The target is a RES family NAD+ phosphorylase from Chitinophagaceae.

Target sequence: MIVYRFAAAKYSRDISGEGSRLFGGRWNSKGNAVLYTSITISLSLLEMLIHSSSYDEIKANVLVTIDVPELHPGKIPVAGLTKNWQSDIDYCRYIGDAFITEKQSLLLKVPSVIVPEEHNLLINPAHPAFKKVKVLSAKKFAFDTRMFKN

Starting minibinder: MLFTLFFFAINMFLNRKDPKEFPKEQAEAFNRFKELAKENPERVKELASRHFVLFKNFVEKRGLDSREFERALEAAEELYEQVMELVEKAQ

Co-folded model of the target and the binder:
């Protein structure tokens, strides 16, 4: 299946999760590498835009298209999520760290904080099947300049 | 899988939810755990230990003096012991 992420052009073909290992993310503590992707280009764009502070930062990103093996992703039971999970980063990191440590599945389907009806896909670089994950392309994306006009 | 089982343990801790509120999901997670314990008991033992360490570290971040956290930790310890017993019986 195909998934997407935006990344700085310098690191566009690096799928090791090194950035998330060094700095942590919503679903991982520092020291635990995981690759963040989105199921759609539009969700990936929203995720990048929310974390960007300027047009120069945004346009430095390229669209990375990734081929992931057809494996059943782990799922988070929606009924089991805490009421305040969106604001509880330590809780999200516990869930992600447990996924990374278990290595039972390559993939974990997680709700997007931005669009909770939609999902992002976490990919575990330490899982044996990660060798089947491939970068298909890393291309400049034509950002619509009307997104940044005042 | 074991991730799902410990996921319910942590949610009971954080939400103070009654385990009986999720009887289907708990039963499914426990059955998957039993099958994994039959297939690879040493892997289950390793995973259960790692998941318990992660849970304990998370509880420590939130403070160990809270009665809420103590009750959830006791529930997680009981679950860990049940896992170890099943692994031993599968051998």
């Amino acid at each position: 299946m195909i998934v997407y992420r935006f990344a700085a052009a310098k690191y566009s073909r690096d799928i090791s999760g090194e950035g998330s290992r060094l700095f942590g993310g919503r679903w991982n503590s520092k020291g635990n590498a995981v690759l963040y992707t989105s199921i759609t280009i539009s969700l990936s764009l929203l995720e990048m835009l929310i974390h960007s502070s300027s047009y120069d930062e945004i346009k430095a990103n390229v669209l990375v298209t990734i081929d992931v093996p057809e494996l059943h992703p782990g799922k988070i039971p929606v009924a089991g999520l805490t009421k305040n999970w969106q604001s509880d980063i330590d809780y999200c990191r516990y869930i992600g760290d447990a996924f990374i440590t278990e290595k039972q599945s390559l993939l974990l389907k997680v709700p997007s904080v931005i669009v909770p009806e939609e999902h992002n896909l976490l990919i575990n670089p330490a899982h044996p099947a990660f060798k089947k994950v491939k970068v298909l392309s890393a291309k400049k994306f034509a950002f619509d300049t009307r997104m940044f006009k005042n | 899988m074991l991730f799902t089982l410990f996921f319910f343990a942590i949610n009971m801790f954080l939400n103070r939810k009654d385990p009986k509120e999720f009887p289907k999901e708990q039963a499914e997670a426990f059955n998957r755990f039993k099958e994994l314990a039959k297939e690879n008991p040493e892997r289950v033992k390793e995973l259960a230990s790692r998941h318990f360490v992660l849970f304990k570290n998370f509880v420590e971040k939130r403070g160990l003096d809270s009665r809420e956290f103590e009750r959830a930790l006791e529930a997680a310890e009981e679950l860990y012991e049940q896992v170890m017993e099943l692994v031993e019986k599968a051998q």

All structures, and the effect of every mutation, are computed predictions rather than measurements.

## Mutant 1: F7->L and F58->R

In the starting binder, our first parent, F7 in helix 1 rests against target I76, P77, G80, L81 and I95. F58 in helix 3 meets target D90, Y91 and Y94. The mutant is predicted to bind less tightly than the parent, which is kept. No reliable pose emerges. Either lost aromatic ring could be responsible, since both sit on largely nonpolar surface.

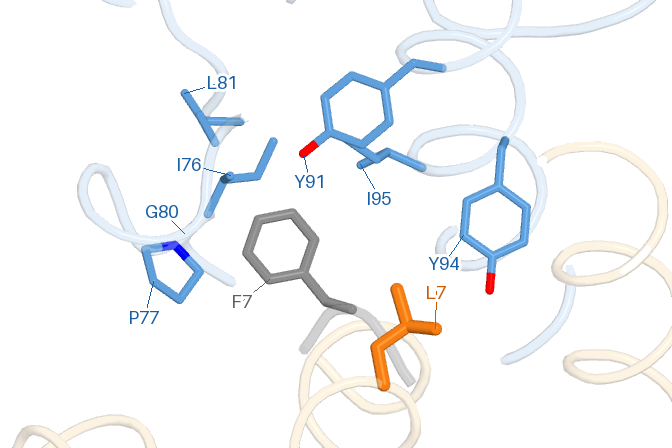
F7->L is laid onto the parent's pose, with the old side chain gray, the new one orange, and target residues including I76, L81 and I95 blue. Each close-up shows one of several predicted models, with close polar atoms joined by dashes; the description keeps to bonds found in a majority of the models.

## Mutant 2: R50->Q and L54->F

In helix 3, R50 touches target T101, and L54 lies against target Y94, D97 and A98. The predicted effect on binding is unfavorable, and the pair is dropped. The binder cannot be placed with confidence. Phenylalanine may be too bulky at position 54, but its effect cannot be separated from that of glutamine.

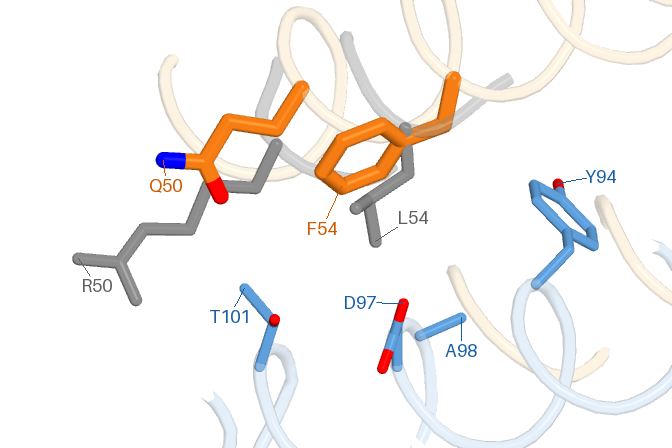
L54->F and R50->Q are shown with target Y94, D97, A98 and T101.

## Mutant 3: M1->Q and F3->E

The binder's M1 touches target Q104. F3, in helix 1, nestles among target I95, A98, F99 and L108, and its backbone hydrogen-bonds to target E102. Versus the parent, this mutant is predicted to bind worse and is set aside. Its pose is uncertain. Burying a charged glutamate in a hydrophobic pocket is a likely cost, though M1->Q may contribute.

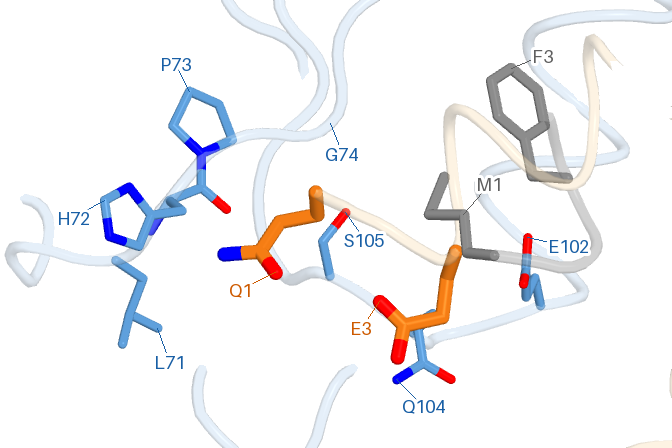
F3->E and M1->Q are laid onto the parent's pose near target H72, G74, E102 and Q104.

## Mutant 4: L14->A and L54->I

L14 in helix 1 contacts target T82 and Y91, while L54 contacts target Y94, D97 and A98. Should the binder carry both mutations, its affinity is expected to fall, so the parent stays. There is no dependable pose to inspect. Alanine offers less nonpolar surface, and isoleucine branches closer to the backbone, so either could loosen the fit.

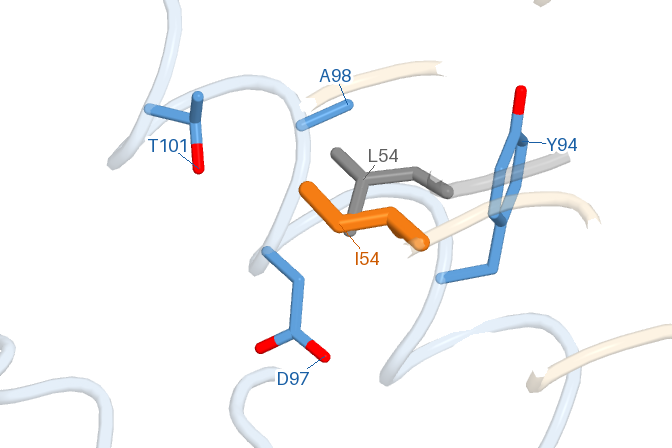
L54->I is shown with target Y94, D97, A98 and T101.

## Mutant 5: F3->K

This mutation alone replaces the ring lodged among target I95, A98, F99 and L108. The variant is predicted to bind less tightly than the parent and is discarded. Its placement is unresolved. With mutants of both charges faring worse, the pocket probably needs a hydrophobic occupant.

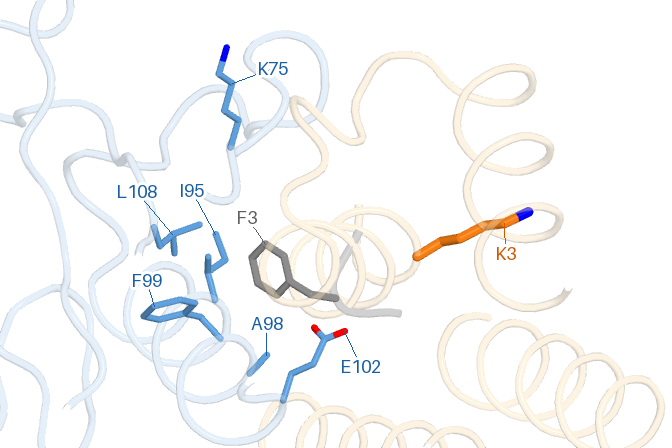
F3->K is laid onto the parent's pose among target I95, A98, F99 and L108.

## Mutant 6: R50->K and V59->I

R50 leans on target T101, while V59, also in helix 3, has no persistent target contact. The computed effect on binding is favorable, and this mutant becomes the parent. K50 still touches target T101 and I59 stays out of contact, so the contacts do not explain the gain.

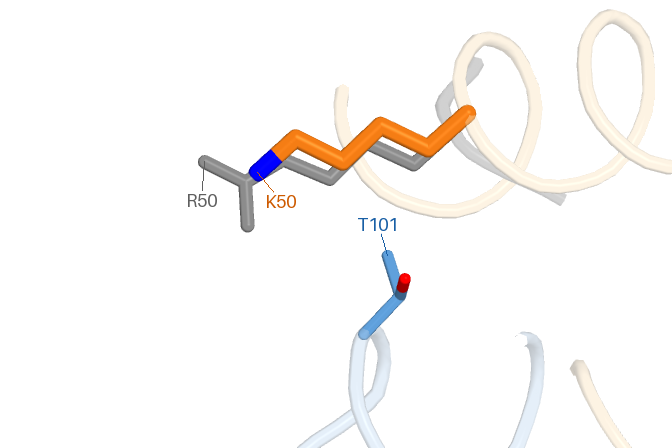
R50->K is shown beside target T101.

## Mutant 7: F7->L

In the new parent, F7 touches target I76, G80, L81 and I95. Versus that parent, the leucine mutant is predicted to bind worse and is not kept. L7 retains only target I95, suggesting that the smaller side chain leaves part of the patch uncovered in this background.

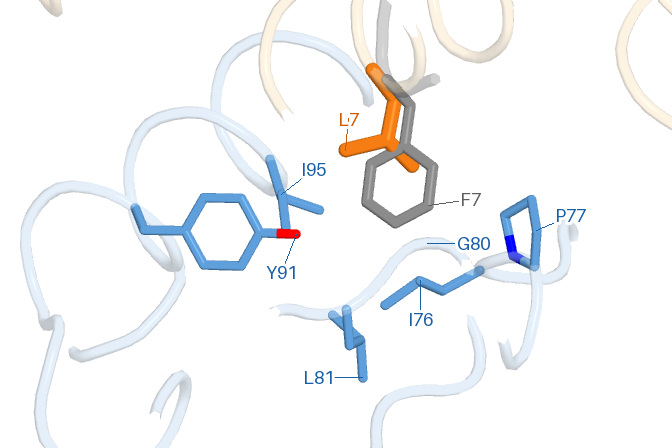
F7->L is shown with target I76, P77, G80, L81, Y91 and I95.

## Mutant 8: R16->Y and H51->Y

R16 lies in a binder loop with no lasting target contact, and H51 in helix 3 sits against target A98. With both tyrosines, affinity is expected to fall sharply, and the parent stands. No trustworthy pose results. The larger ring may crowd the target helix at A98, although R16->Y cannot be ruled out.

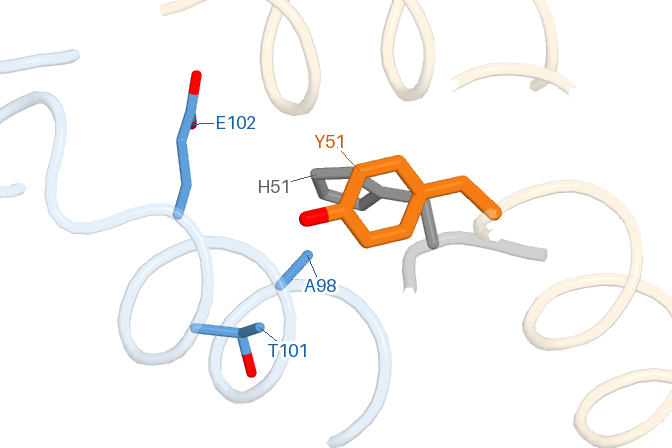
H51->Y is shown with target A98, T101 and E102.

## Mutant 9: M1->K and L36->Y

M1 rests on target Q104, while L36 in helix 2 makes no regular target contact. This variant is predicted to bind far less tightly than the parent and is dropped. Its binding position is unclear. Lysine may suit the terminal contact poorly, or tyrosine may disturb the binder's own packing.

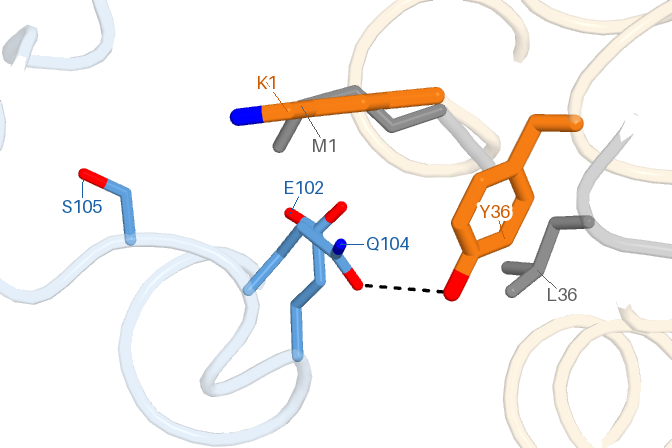
M1->K and L36->Y are shown with target E102, Q104 and S105.

## Mutant 10: L2->K

L2, at the start of helix 1, only grazes target E102. The prediction for binding is strongly unfavorable, so leucine stays. The mutant has no well-defined pose, and so slight a contact does not explain so large a loss. Perhaps leucine helps position the helix end that carries F3.

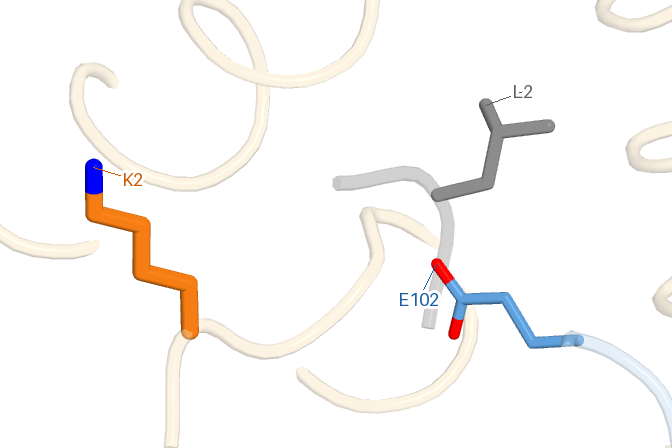
L2->K is laid onto the parent's pose beside target E102.

## Mutant 11: H51->T

Here the binder histidine lying against target A98 changes alone. Versus the parent, H51->T is predicted to bind far worse and is rejected. No reliable complex is obtained. Threonine is short and branched near the backbone, so it may both fail to reach the target and weaken helix 3.

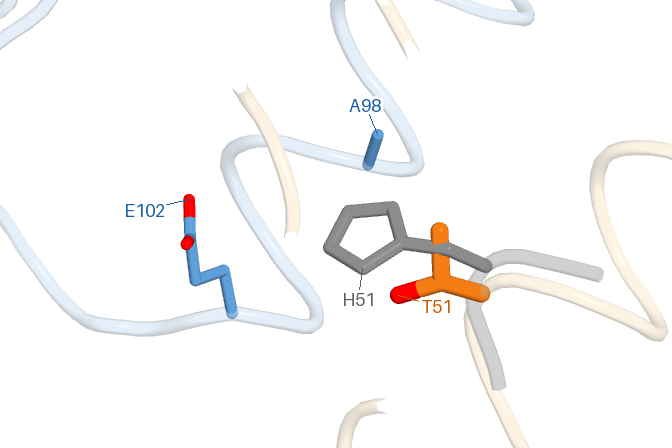
H51->T is shown with target A98 and E102.

## Mutant 12: R16->V and H51->N

R16 has no stable partner on the target, and H51 touches target A98. Should the binder carry this pair, its modelled affinity falls, so the parent is retained. N51 only brushes target Y94, A98 and E102, while binder K17 gains a hydrogen bond to the backbone of target A79. Asparagine may be too short to engage firmly, though valine could share the blame.

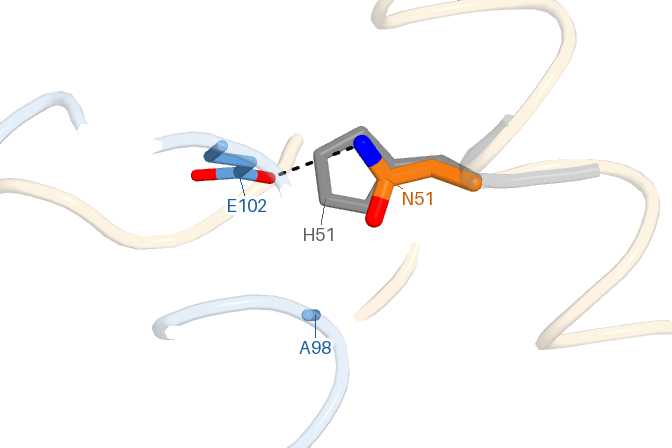
H51->N is shown with target A98 and E102.

## Mutant 13: F7->L and R16->G

F7 covers target I76, G80, L81 and I95, while R16 makes no consistent contact. The variant is predicted to bind less tightly than the parent and is set aside. L7 again holds only target I95, and G16 adds no contact. This resembles mutant 7, so lost packing at position 7 is the likely cause.

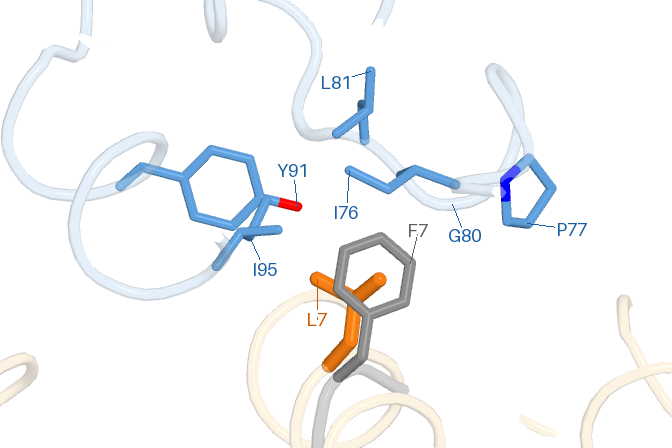
F7->L is shown among target I76, P77, G80, L81, Y91 and I95.

## Mutant 14: T4->M and N15->D

Neither of these helix 1 residues touches the target consistently in the parent. The computed effect on binding is favorable, and the mutant becomes the parent. M4 lightly touches target I76 and P77, and D15 settles against target T82. Binder M1 gains contacts with target G74, K75 and L108, while binder F55 loses target Y94. Broader contact at both ends of helix 1 may explain the gain, but neither mutation can be credited alone.

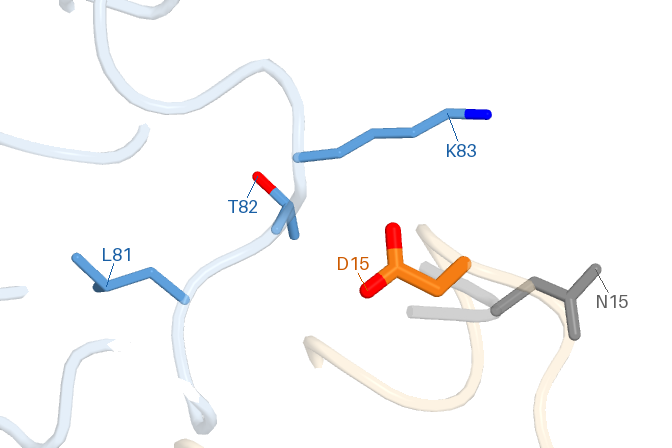
N15->D is shown with target L81, T82 and K83.

## Mutant 15: F7->L

F7 now contacts target G80, L81, Y91 and I95. Versus this parent, F7->L is predicted to bind better, and it is carried forward. L7 fits against target Y91, Y94 and I95, and binder M4 now rests firmly on target I76, although binder F3 loses target I95.

The same mutation was unfavorable in mutant 7. Plausibly, M4 now covers surface that once needed the phenylalanine, freeing leucine to settle toward the target's tyrosines. A mutation's value can depend on its neighbors.

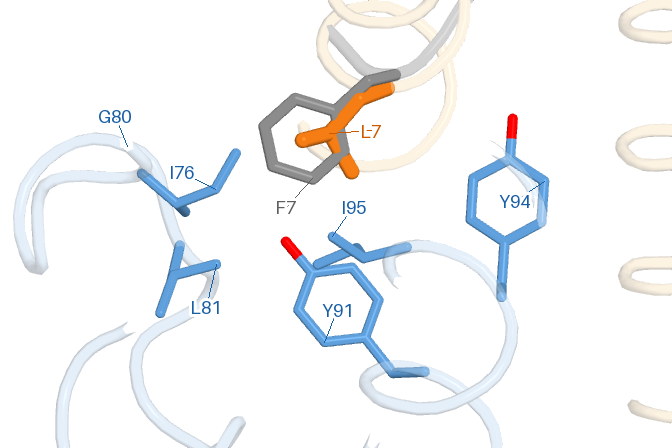
F7->L is shown with target I76, G80, L81, Y91, Y94 and I95.

## Mutant 16: A37->I and H51->Q

A37 in helix 2 has no sustained target contact. H51 touches target A98 and E102 and hydrogen-bonds to the latter. With both mutations, affinity is expected to rise, and both are kept.

Q51 preserves the contact with target A98 and the bond to E102, and adds a hydrogen bond to the A98 backbone. I37 remains out of contact. Elsewhere, binder K17 meets target L81, and binder R32 touches target H72 and bonds to its backbone. Binder M1 loses target L108, and binder L2 loses its packing against target E102 and Q104. Glutamine may offer reach that asparagine and threonine lack without tyrosine's bulk, though A37->I could also contribute.

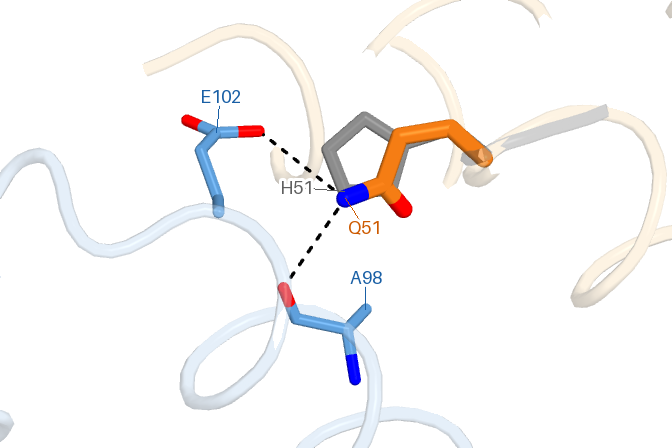
H51->Q is shown with target A98 and E102.

## The resulting design

Mutant 16 is the best design overall and is predicted to bind far better than the start, with a confidently modelled interface. It carries T4->M, F7->L, N15->D, A37->I, R50->K, H51->Q and V59->I.

Final sequence: MLFMLFLFAINMFLDRKDPKEFPKEQAEAFNRFKELIKENPERVKELASKQFVLFKNFIEKRGLDSREFERALEAAEELYEQVMELVEKAQ

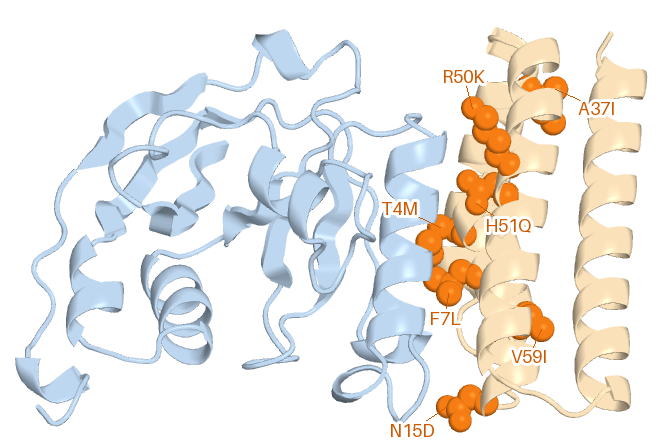
The whole final complex shows the target in pale blue and the binder in pale orange, with side chains that differ from the start as orange spheres.

## What this target wants

The predictions favor a hydrophobic face built from binder helices 1 and 3. F3 fills the pocket formed by target A98, F99 and L108. L7, I10, L14, L54 and F58 supply nonpolar side chains around target Y91 and Y94, and M4 covers target I76. Leucine is preferred at position 7 only once M4 and D15 are present, and phenylalanine fares better before that.

Around this face, the predicted complex places polar partners. Binder N11 hydrogen-bonds to target Y91 and the G80 backbone, binder D15, K17, R32 and R43 bond to target backbone, and binder R62 forms a salt bridge with target D88. Position 51 appears to suit a polar side chain that reaches target A98 and E102, as glutamine does.

The predictions disfavor charge at binder position 3, lysine at 2 and threonine at 51. Tyrosine or asparagine at 51, and the replacements tried for M1, L14, L36, L54 and F58, also warrant caution, though that evidence comes only from paired mutations.